Student: A leucine on a helix of bacterial small ribosomal subunit protein bS20 lies at the heart of the site this nanobody faces.

The target is MPNLKSSKKRARQAIKRTAYNRYWRKTMKTYIKKARKAILAGNLEEARKLVYDAQRMIDKVASKGVIHKREAARRKSRIMGMLAKAEKSMAQTQE

The starting nanobody is QVQLQESGGGLVQAGGSLRLSCAASGNTSRFVIMGWYRQAPGKEREFVAAIFLGGDTYYADSVKGRFTISRDNAKNTVYLQMNSLKPEDTAVYYCASNASSYWGQGTQVTVSS

Predicted complex (target, then binder):
């Protein structure tokens, strides 16, 4: 049974890796959700802070190998772009 | 003070289409950012789509390419065209004005397989 011990080790490592990835992806999505909520509410001061926090979290999750760099770049671009459009739209109503 | 009224929900077979409407009234400074959210039983309310005063749109990944948000600023009305509907789209859909400030009562969308 040359592979029984290595099969058990691989199963345990797969369980730990899956839980690790799920935790960090969920954490990242929570940060993005908070930032999006502030943006869509038009609360720009809070939104700027929360977008900064989300960008840092996205990069952190990518540095852990949980998401690819391409996904990280896409997520950052989307939230930063949403903030920029909110700022433009809110400035139009203040005029 | 803002009032939002959703309409257009219903029962539809998978692959079908529905168009939701949201009539908004009140302080127009609160209509800069309009959006749709949904909540399935036992789940958190989730973002679906948003449209800004200038016409820019944003979509959740799960609906991109199938749903289209639009607005008629003269009527203060926002629409959500939902195509290629799936059972997982079943939820109460809420219209929102500046998302965390004002919400409608919701309209039920049920997609049967």
């Amino acid at each position: 049974m040359p592979n029984l011990k290595s099969s058990k080790k691989r199963a345990r490592q797969a369980i730990k890796r899956t839980a690790y990835n799920r935790y960090w992806r969920k954490t990242m999505k929570t940060y993005i959700k908070k930032a999006r909520k502030a943006i869509l509410a038009g609360n720009l001061e809070e939104a700027r802070k929360l977008v900064y926090d989300a960008q840092r979290m996205i990069d952190k999750v990518a540095s852990k190998g949980v998401i690819h760099k391409r996904e990280a770049a896409r997520r950052k671009s989307r939230i930063m772009g949403m903030l920029a459009k909110a700022e433009k739209s809110m400035a139009q109503t203040q005029e | 003070q803002v009032q939002l009224q959703e309409s257009g929900g219903g029962l539809v077979q998978a692959g079908g289409s529905l168009r939701l409407s949201c009539a908004a009234s009140g302080n127009t400074s609160r209509f800069v950012i309009m959006g749709w959210y949904r909540q399935a039983p036992g789940k958190e309310r989730e973002f679906v789509a948003a449209i800004f005063l200038g016409g820019d749109t944003y979509y959740a990944d799960s609906v991109k390419g199938r749903f289209t948000i639009s607005r008629d600023n003269a009527k203060n009305t926002v629409y959500l065209q939902m195509n290629s509907l799936k059972p997982e789209d079943t939820a109460v859909y809420y219209c929102a004005s500046n998302a965390s400030s004002y919400w409608g009562q919701g309209t039920q969308v049920t997609v049967s397989s």

How do they meet?

Tutor: All structures and binding effects here are computed predictions, with no experimental measurement behind them. Numbering is sequential along each chain, not an antibody scheme. That leucine, target Leu40, touches binder Ile33, Phe47, Phe52 and Ala99. Phe52 also lies against target Lys85, Ala86 and Ser89, while binder Asp56 forms a salt bridge with that lysine.

Student: What happens to binding if we change phenylalanine 52 to proline and asparagine 98 to leucine?

Tutor: Predicted binding gets far weaker, with no reliable pose. Proline removes the CDR2 aromatic ring spanning target Leu40 and Ala86, and leucine replaces a polar CDR3 residue beside target Ala41. Either could be responsible. The starting design remains the current lead.

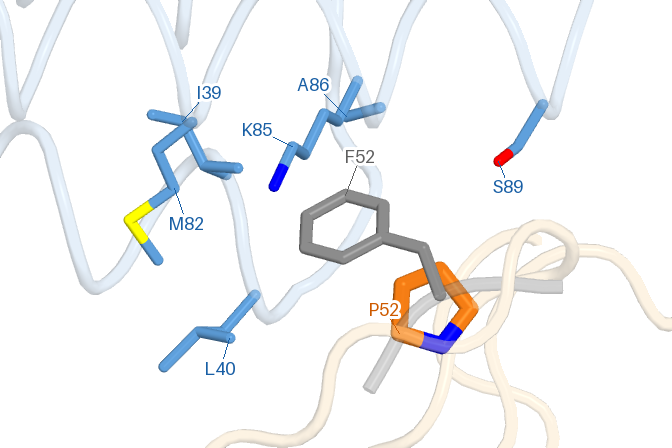
Phenylalanine 52 to proline, with the old side chain gray, the new one orange, and target residues including Leu40, Lys85 and Ala86 blue. In every panel, a dashed line is a polar contact in that particular model; the text follows the consensus of the predictions, so the two can differ.

Student: True or false: serine 29 to lysine with valine 32 to glutamine would outperform the current lead.

Tutor: True, it is predicted to, and both CDR1 mutations carry forward. Lys29 grazes target Thr93, where serine has no steady contact. Gln32 keeps valine's packing on target Ser89 and Met90, but not Thr93. Binder Phe47, Tyr58 and Tyr59 also lose interactions, so the contacts don't readily explain the gain.

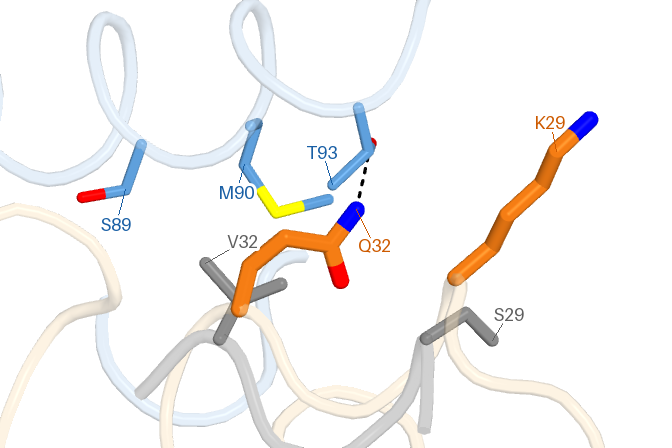
Valine 32 to glutamine and serine 29 to lysine, near target Ser89, Met90 and Thr93.

Student: Is isoleucine 33 to alanine with phenylalanine 52 to leucine a gain or a loss?

Tutor: A large predicted loss, leaving the binder's placement uncertain. In the current lead, Ile33 of CDR1 covers target Leu40 and Met90, while Phe52 covers target Met82, Lys85 and Ala86. Shrinking both probably hollows out the hydrophobic center of the interface.

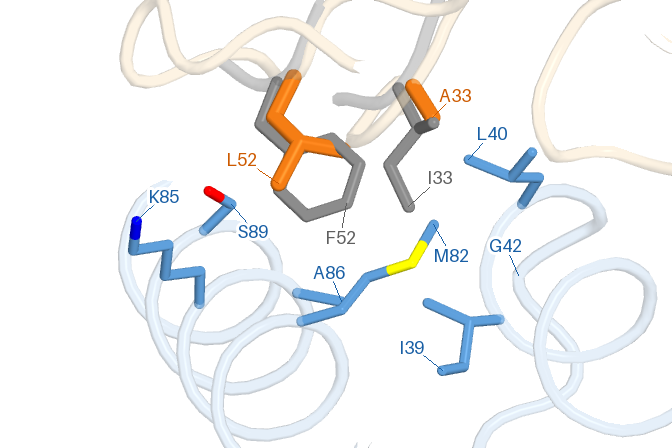
Phenylalanine 52 to leucine and isoleucine 33 to alanine, near target Leu40, Met82 and Ala86.

Student: Does the mutant with glycine 54 to leucine and alanine 99 to glycine bind more tightly?

Tutor: Yes, it is modelled as tighter and becomes the current lead. Where glycine only brushes the surface, Leu54 in CDR2 packs against target Lys88, Ser89 and Gln92, with a backbone hydrogen bond to Ser89. In CDR3, Gly99 turns a faint contact with target Ala41 into a hydrogen bond between backbones. Added packing and a closer approach may both help.

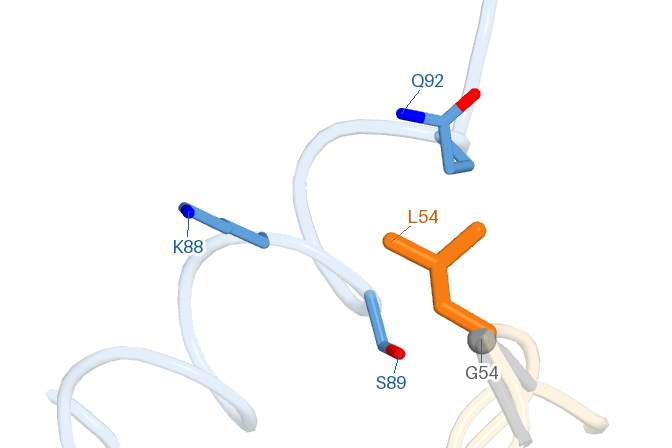
Glycine 54 to leucine, beside target Lys88, Ser89 and Gln92.

Student: Classify asparagine 98 to aspartate as affinity-enhancing, affinity-reducing or neutral.

Tutor: Strongly affinity-reducing in the prediction, which finds no dependable pose. Binder Asn98 lightly touches target Leu40, Ala41, Gly42 and Met90. Aspartate has nearly the same shape, so the likely problem is a negative charge shedding water beside a nonpolar patch that offers it no partner.

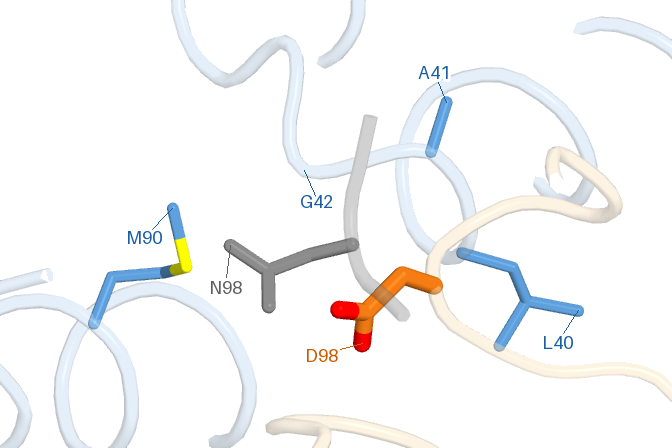
Asparagine 98 to aspartate, near target Leu40, Ala41, Gly42 and Met90.

Student: What happens with leucine 53 to isoleucine and glycine 99 to tryptophan?

Tutor: Computed binding gets much weaker. Trp99 hydrogen-bonds to the backbone of target Ile39 and Leu40 and reaches across Ala41 and Met90, but the pose shifts. Binder Ile33 loses target Leu40 and Met90, and position 53 in CDR2 loses target Ser89 and Gln92. The bulky ring seems to win its contacts by displacing others.

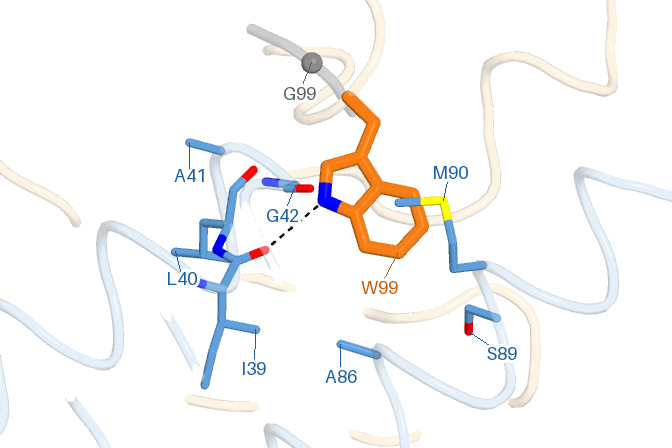
Glycine 99 to tryptophan, near target Ile39, Leu40 and Met90, with the old binder laid onto the new pose.

Student: True or false: phenylalanine 52 to lysine with tyrosine 58 to glutamine would beat the current lead.

Tutor: False, it is expected to fall far short, and no convincing complex emerges. Both original CDR2 rings rest on target Met82, whose nonpolar side chain suits aromatic partners. Polar replacements probably sacrifice that fit, and Lys52 may also repel target Lys85.

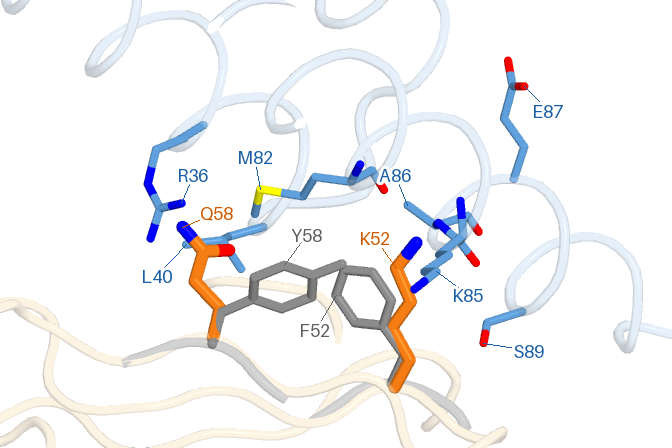
Phenylalanine 52 to lysine and tyrosine 58 to glutamine, laid onto the earlier pose near target Leu40, Met82 and Lys85.

Student: Is isoleucine 33 to leucine a gain or a loss?

Tutor: Seemingly a loss, going by the prediction. Leu33 keeps target Leu40 but loses Met90, while binder Phe52 trades target Met82 and Lys85 for Ser89 and Met90. The two side chains are equal in size, so the position of the branch appears to matter.

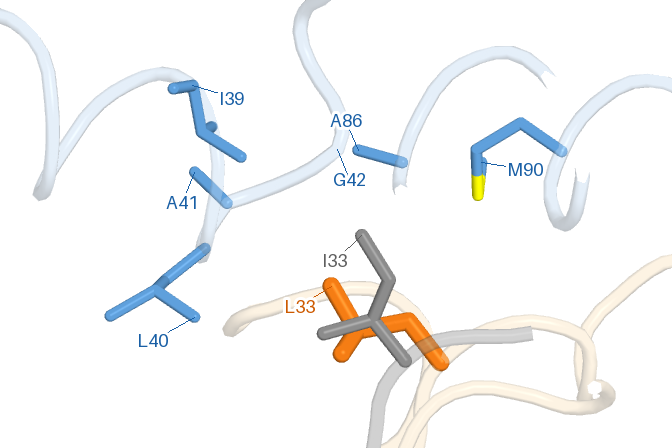
Isoleucine 33 to leucine, near target Leu40, Ala86 and Met90.

Student: Does lysine 29 to arginine with tyrosine 58 to glutamate tighten binding?

Tutor: No, modelled binding is weaker. Glu58 still touches target Met82 and adds a salt bridge to Lys85, but Arg29 loses the faint contact with target Thr93. Binder Ile33 also leaves target Met90, and Phe52 leaves Met82. The new contacts apparently don't repay that lost packing.

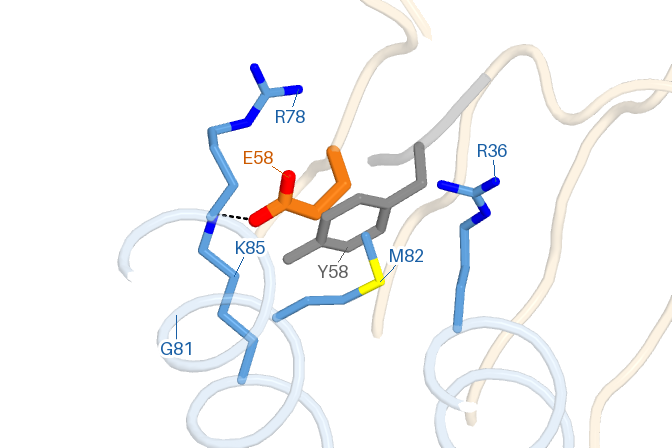
Tyrosine 58 to glutamate, near target Arg36, Met82 and Lys85.

Student: How would you classify asparagine 98 to histidine?

Tutor: Affinity-enhancing, as computed, so it joins the current lead. Asparagine only skims this patch, whereas His98 settles against target Ala41 and Met90. A flat ring that can stay uncharged plausibly fills the space while retaining some polarity.

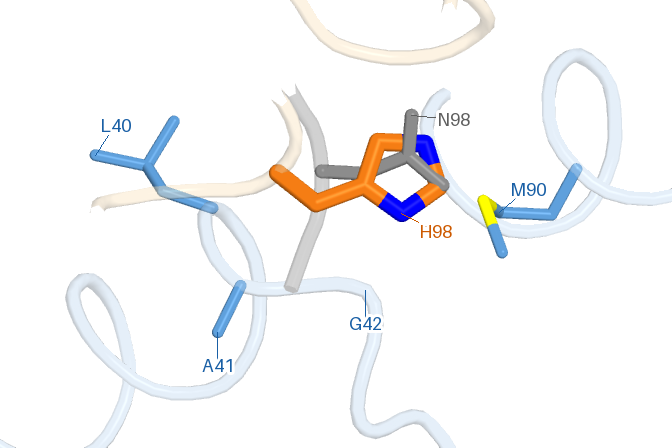
Asparagine 98 to histidine, near target Leu40, Ala41, Gly42 and Met90.

Student: What happens if we go with leucine 53 to isoleucine alone?

Tutor: Predicted binding is roughly unchanged, and Leu53 stays. Isoleucine keeps the packing on target Gln92 and Gln94 and exchanges a backbone hydrogen bond to Ser89 for packing there. This suggests tryptophan causes the trouble in the earlier pair, although that mutant lacks His98.

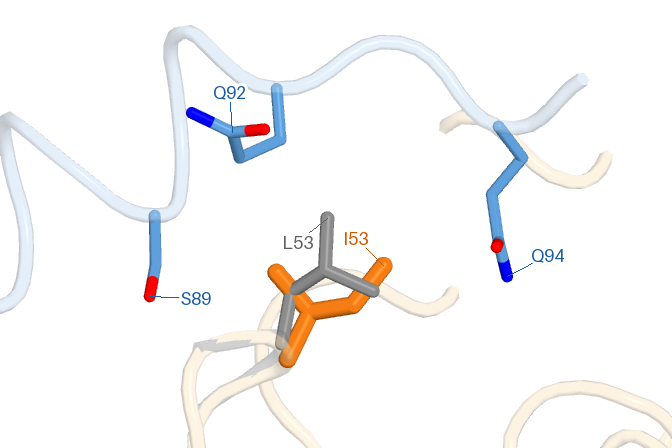
Leucine 53 to isoleucine, beside target Ser89, Gln92 and Gln94.

Student: True or false: isoleucine 33 to glutamine with histidine 98 to valine would outperform the current lead.

Tutor: False, it is predicted to do far worse, without a trustworthy pose. Binder Ile33 and His98 share target Met90 and also cover Leu40 and Ala41, respectively. Making one polar and the other smaller probably undoes that cluster, though their effects can't be separated.

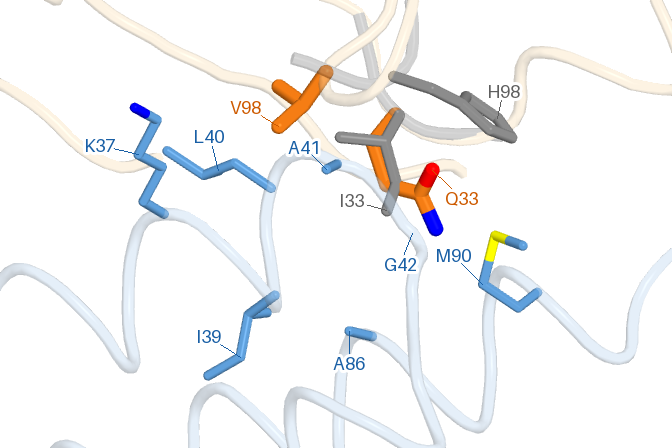
Isoleucine 33 to glutamine and histidine 98 to valine, laid onto the earlier pose near target Leu40, Ala41 and Met90.

Student: In your view, is lysine 29 to leucine with leucine 53 to threonine a gain or a loss?

Tutor: A computed loss. Leu29 sits more fully on target Thr93, but binder Thr53 reaches only target Ser89, giving up Gln92 and Gln94. Binder Gln32 also loses its Ser89 packing and its hydrogen bond to the Gln92 backbone. Threonine may be too short for the target's tail.

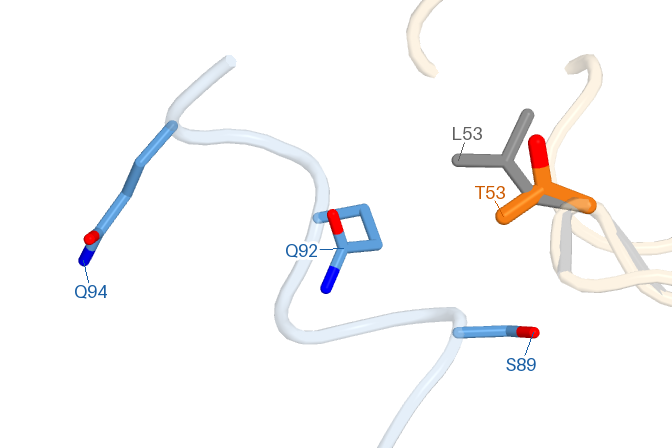
Leucine 53 to threonine, beside target Ser89, Gln92 and Gln94.

Student: Does the mutant with leucine 53 to histidine and glycine 99 to glutamate bind more tightly?

Tutor: No, weaker binding is expected. His53 merely grazes target Ser89, Gln92 and Thr93. Gly99, whose backbone bonds to that of target Leu40 in the current lead, gives way to a glutamate that just brushes Ala41. Either loosened contact could account for it.

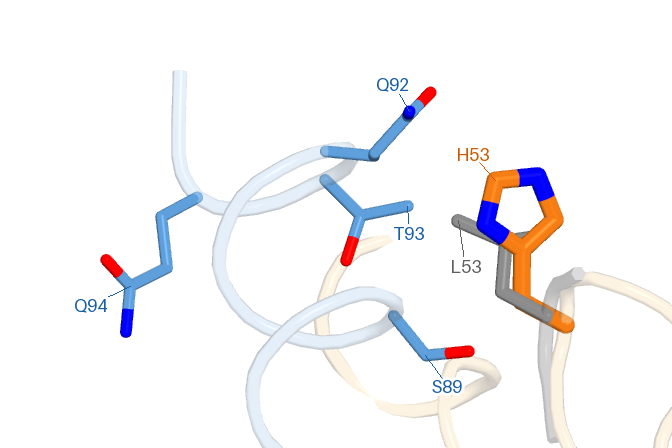
Leucine 53 to histidine, near target Ser89, Gln92, Thr93 and Gln94.

Student: Classify leucine 53 to serine with aspartate 56 to histidine.

Tutor: Affinity-reducing, by prediction. Ser53 hydrogen-bonds to target Ser89 but no longer reaches Gln92 or Gln94. His56 in CDR2 still leans on target Lys85, without the salt bridge. Lost packing and lost charge pairing may both contribute.

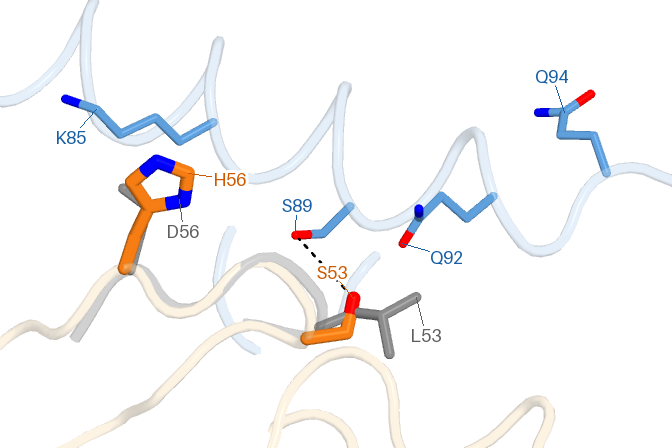
Leucine 53 to serine and aspartate 56 to histidine, near target Lys85, Ser89 and Gln92.

Student: What happens with leucine 54 to serine and tyrosine 59 to valine?

Tutor: Modelled binding drops sharply. Ser54 keeps only glancing contact with target Lys88, Ser89 and Gln92. Position 59 in CDR2 swaps a light touch on target Arg36 for a backbone hydrogen bond to Arg78, and binder Phe52 loses target Met82. Losing leucine's packing is a plausible cause, but no mutant isolates it.

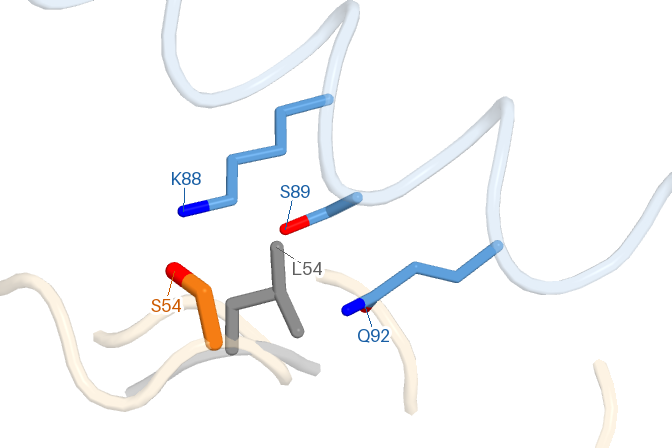
Leucine 54 to serine, beside target Lys88, Ser89 and Gln92.

Student: True or false: leucine 53 to serine with aspartate 56 to serine would beat the current lead.

Tutor: False, it is predicted to underperform. Again the packing on target Gln92 and Gln94 disappears, along with the salt bridge to Lys85. Both replacements of binder Asp56 come with Ser53, so the bridge's own worth remains uncertain.

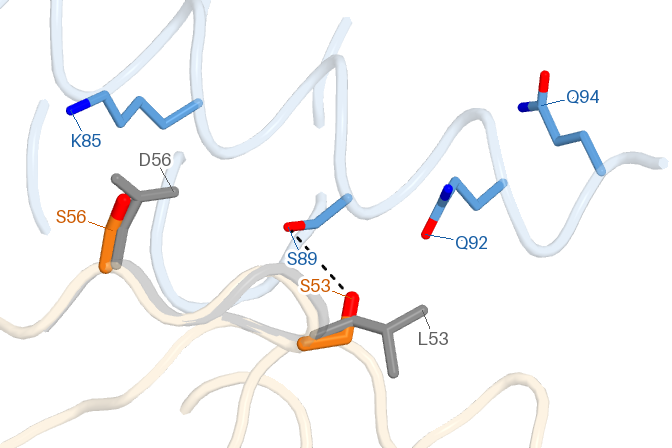
Leucine 53 to serine and aspartate 56 to serine, near target Lys85, Ser89 and Gln94.

Student: Is isoleucine 33 to valine with phenylalanine 52 to leucine a gain or a loss?

Tutor: A large loss in computed binding. Val33 holds target Leu40 but misses Met90, and Leu52 trades target Met82 for Ser89. Both stay hydrophobic yet lose a methionine partner, which suggests that reach and shape matter too.

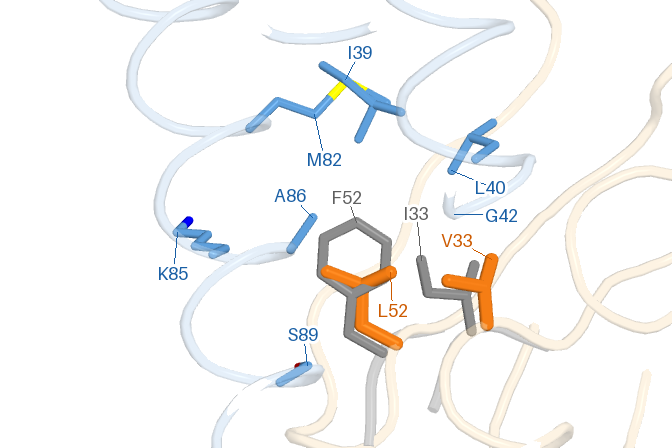
Phenylalanine 52 to leucine and isoleucine 33 to valine, near target Leu40, Met82 and Ser89.

Student: Which design comes out best overall?

Tutor: The one combining serine 29 to lysine, valine 32 to glutamine, glycine 54 to leucine, asparagine 98 to histidine and alanine 99 to glycine. It is predicted to bind far better than the start, with a confidently modelled interface.

Its sequence is QVQLQESGGGLVQAGGSLRLSCAASGNTKRFQIMGWYRQAPGKEREFVAAIFLLGDTYYADSVKGRFTISRDNAKNTVYLQMNSLKPEDTAVYYCASHGSSYWGQGTQVTVSS

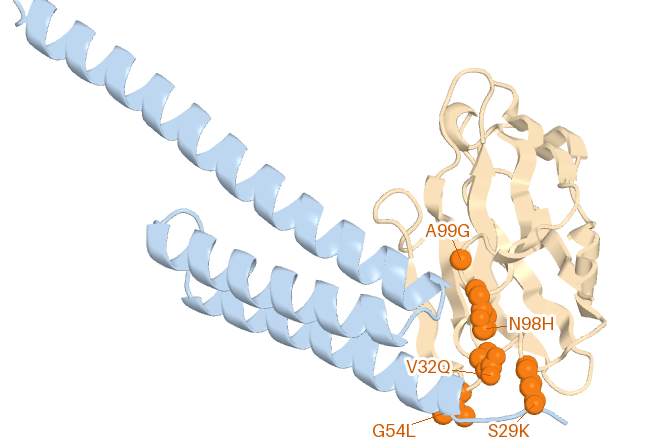
The whole final complex, with the target pale blue, the binder pale orange, and side chains that differ from the start as orange spheres.

Student: What does this target want from a binder?

Tutor: The predictions favor closely fitted cover over target Leu40, Ala41, Met82 and Met90. On the binder, that means isoleucine at 33 and histidine at 98, both supported by single mutations, and aromatic rings at 52 and 58, supported only by pairs.

Along target Lys88 to Gln94, they favor leucine or isoleucine at binder position 53 and, less certainly, leucine at 54 and glutamine at 32. Binder Asp56 complements target Lys85, and a small residue at 99 seems to let the backbones meet near target Leu40.

They disfavor negative charge at binder position 98, bulk at 99, shrinking 33 and 52 together, and short polar side chains at 53 or 54. A new salt bridge or hydrogen bond appears to be a poor trade when it costs the central hydrophobic packing.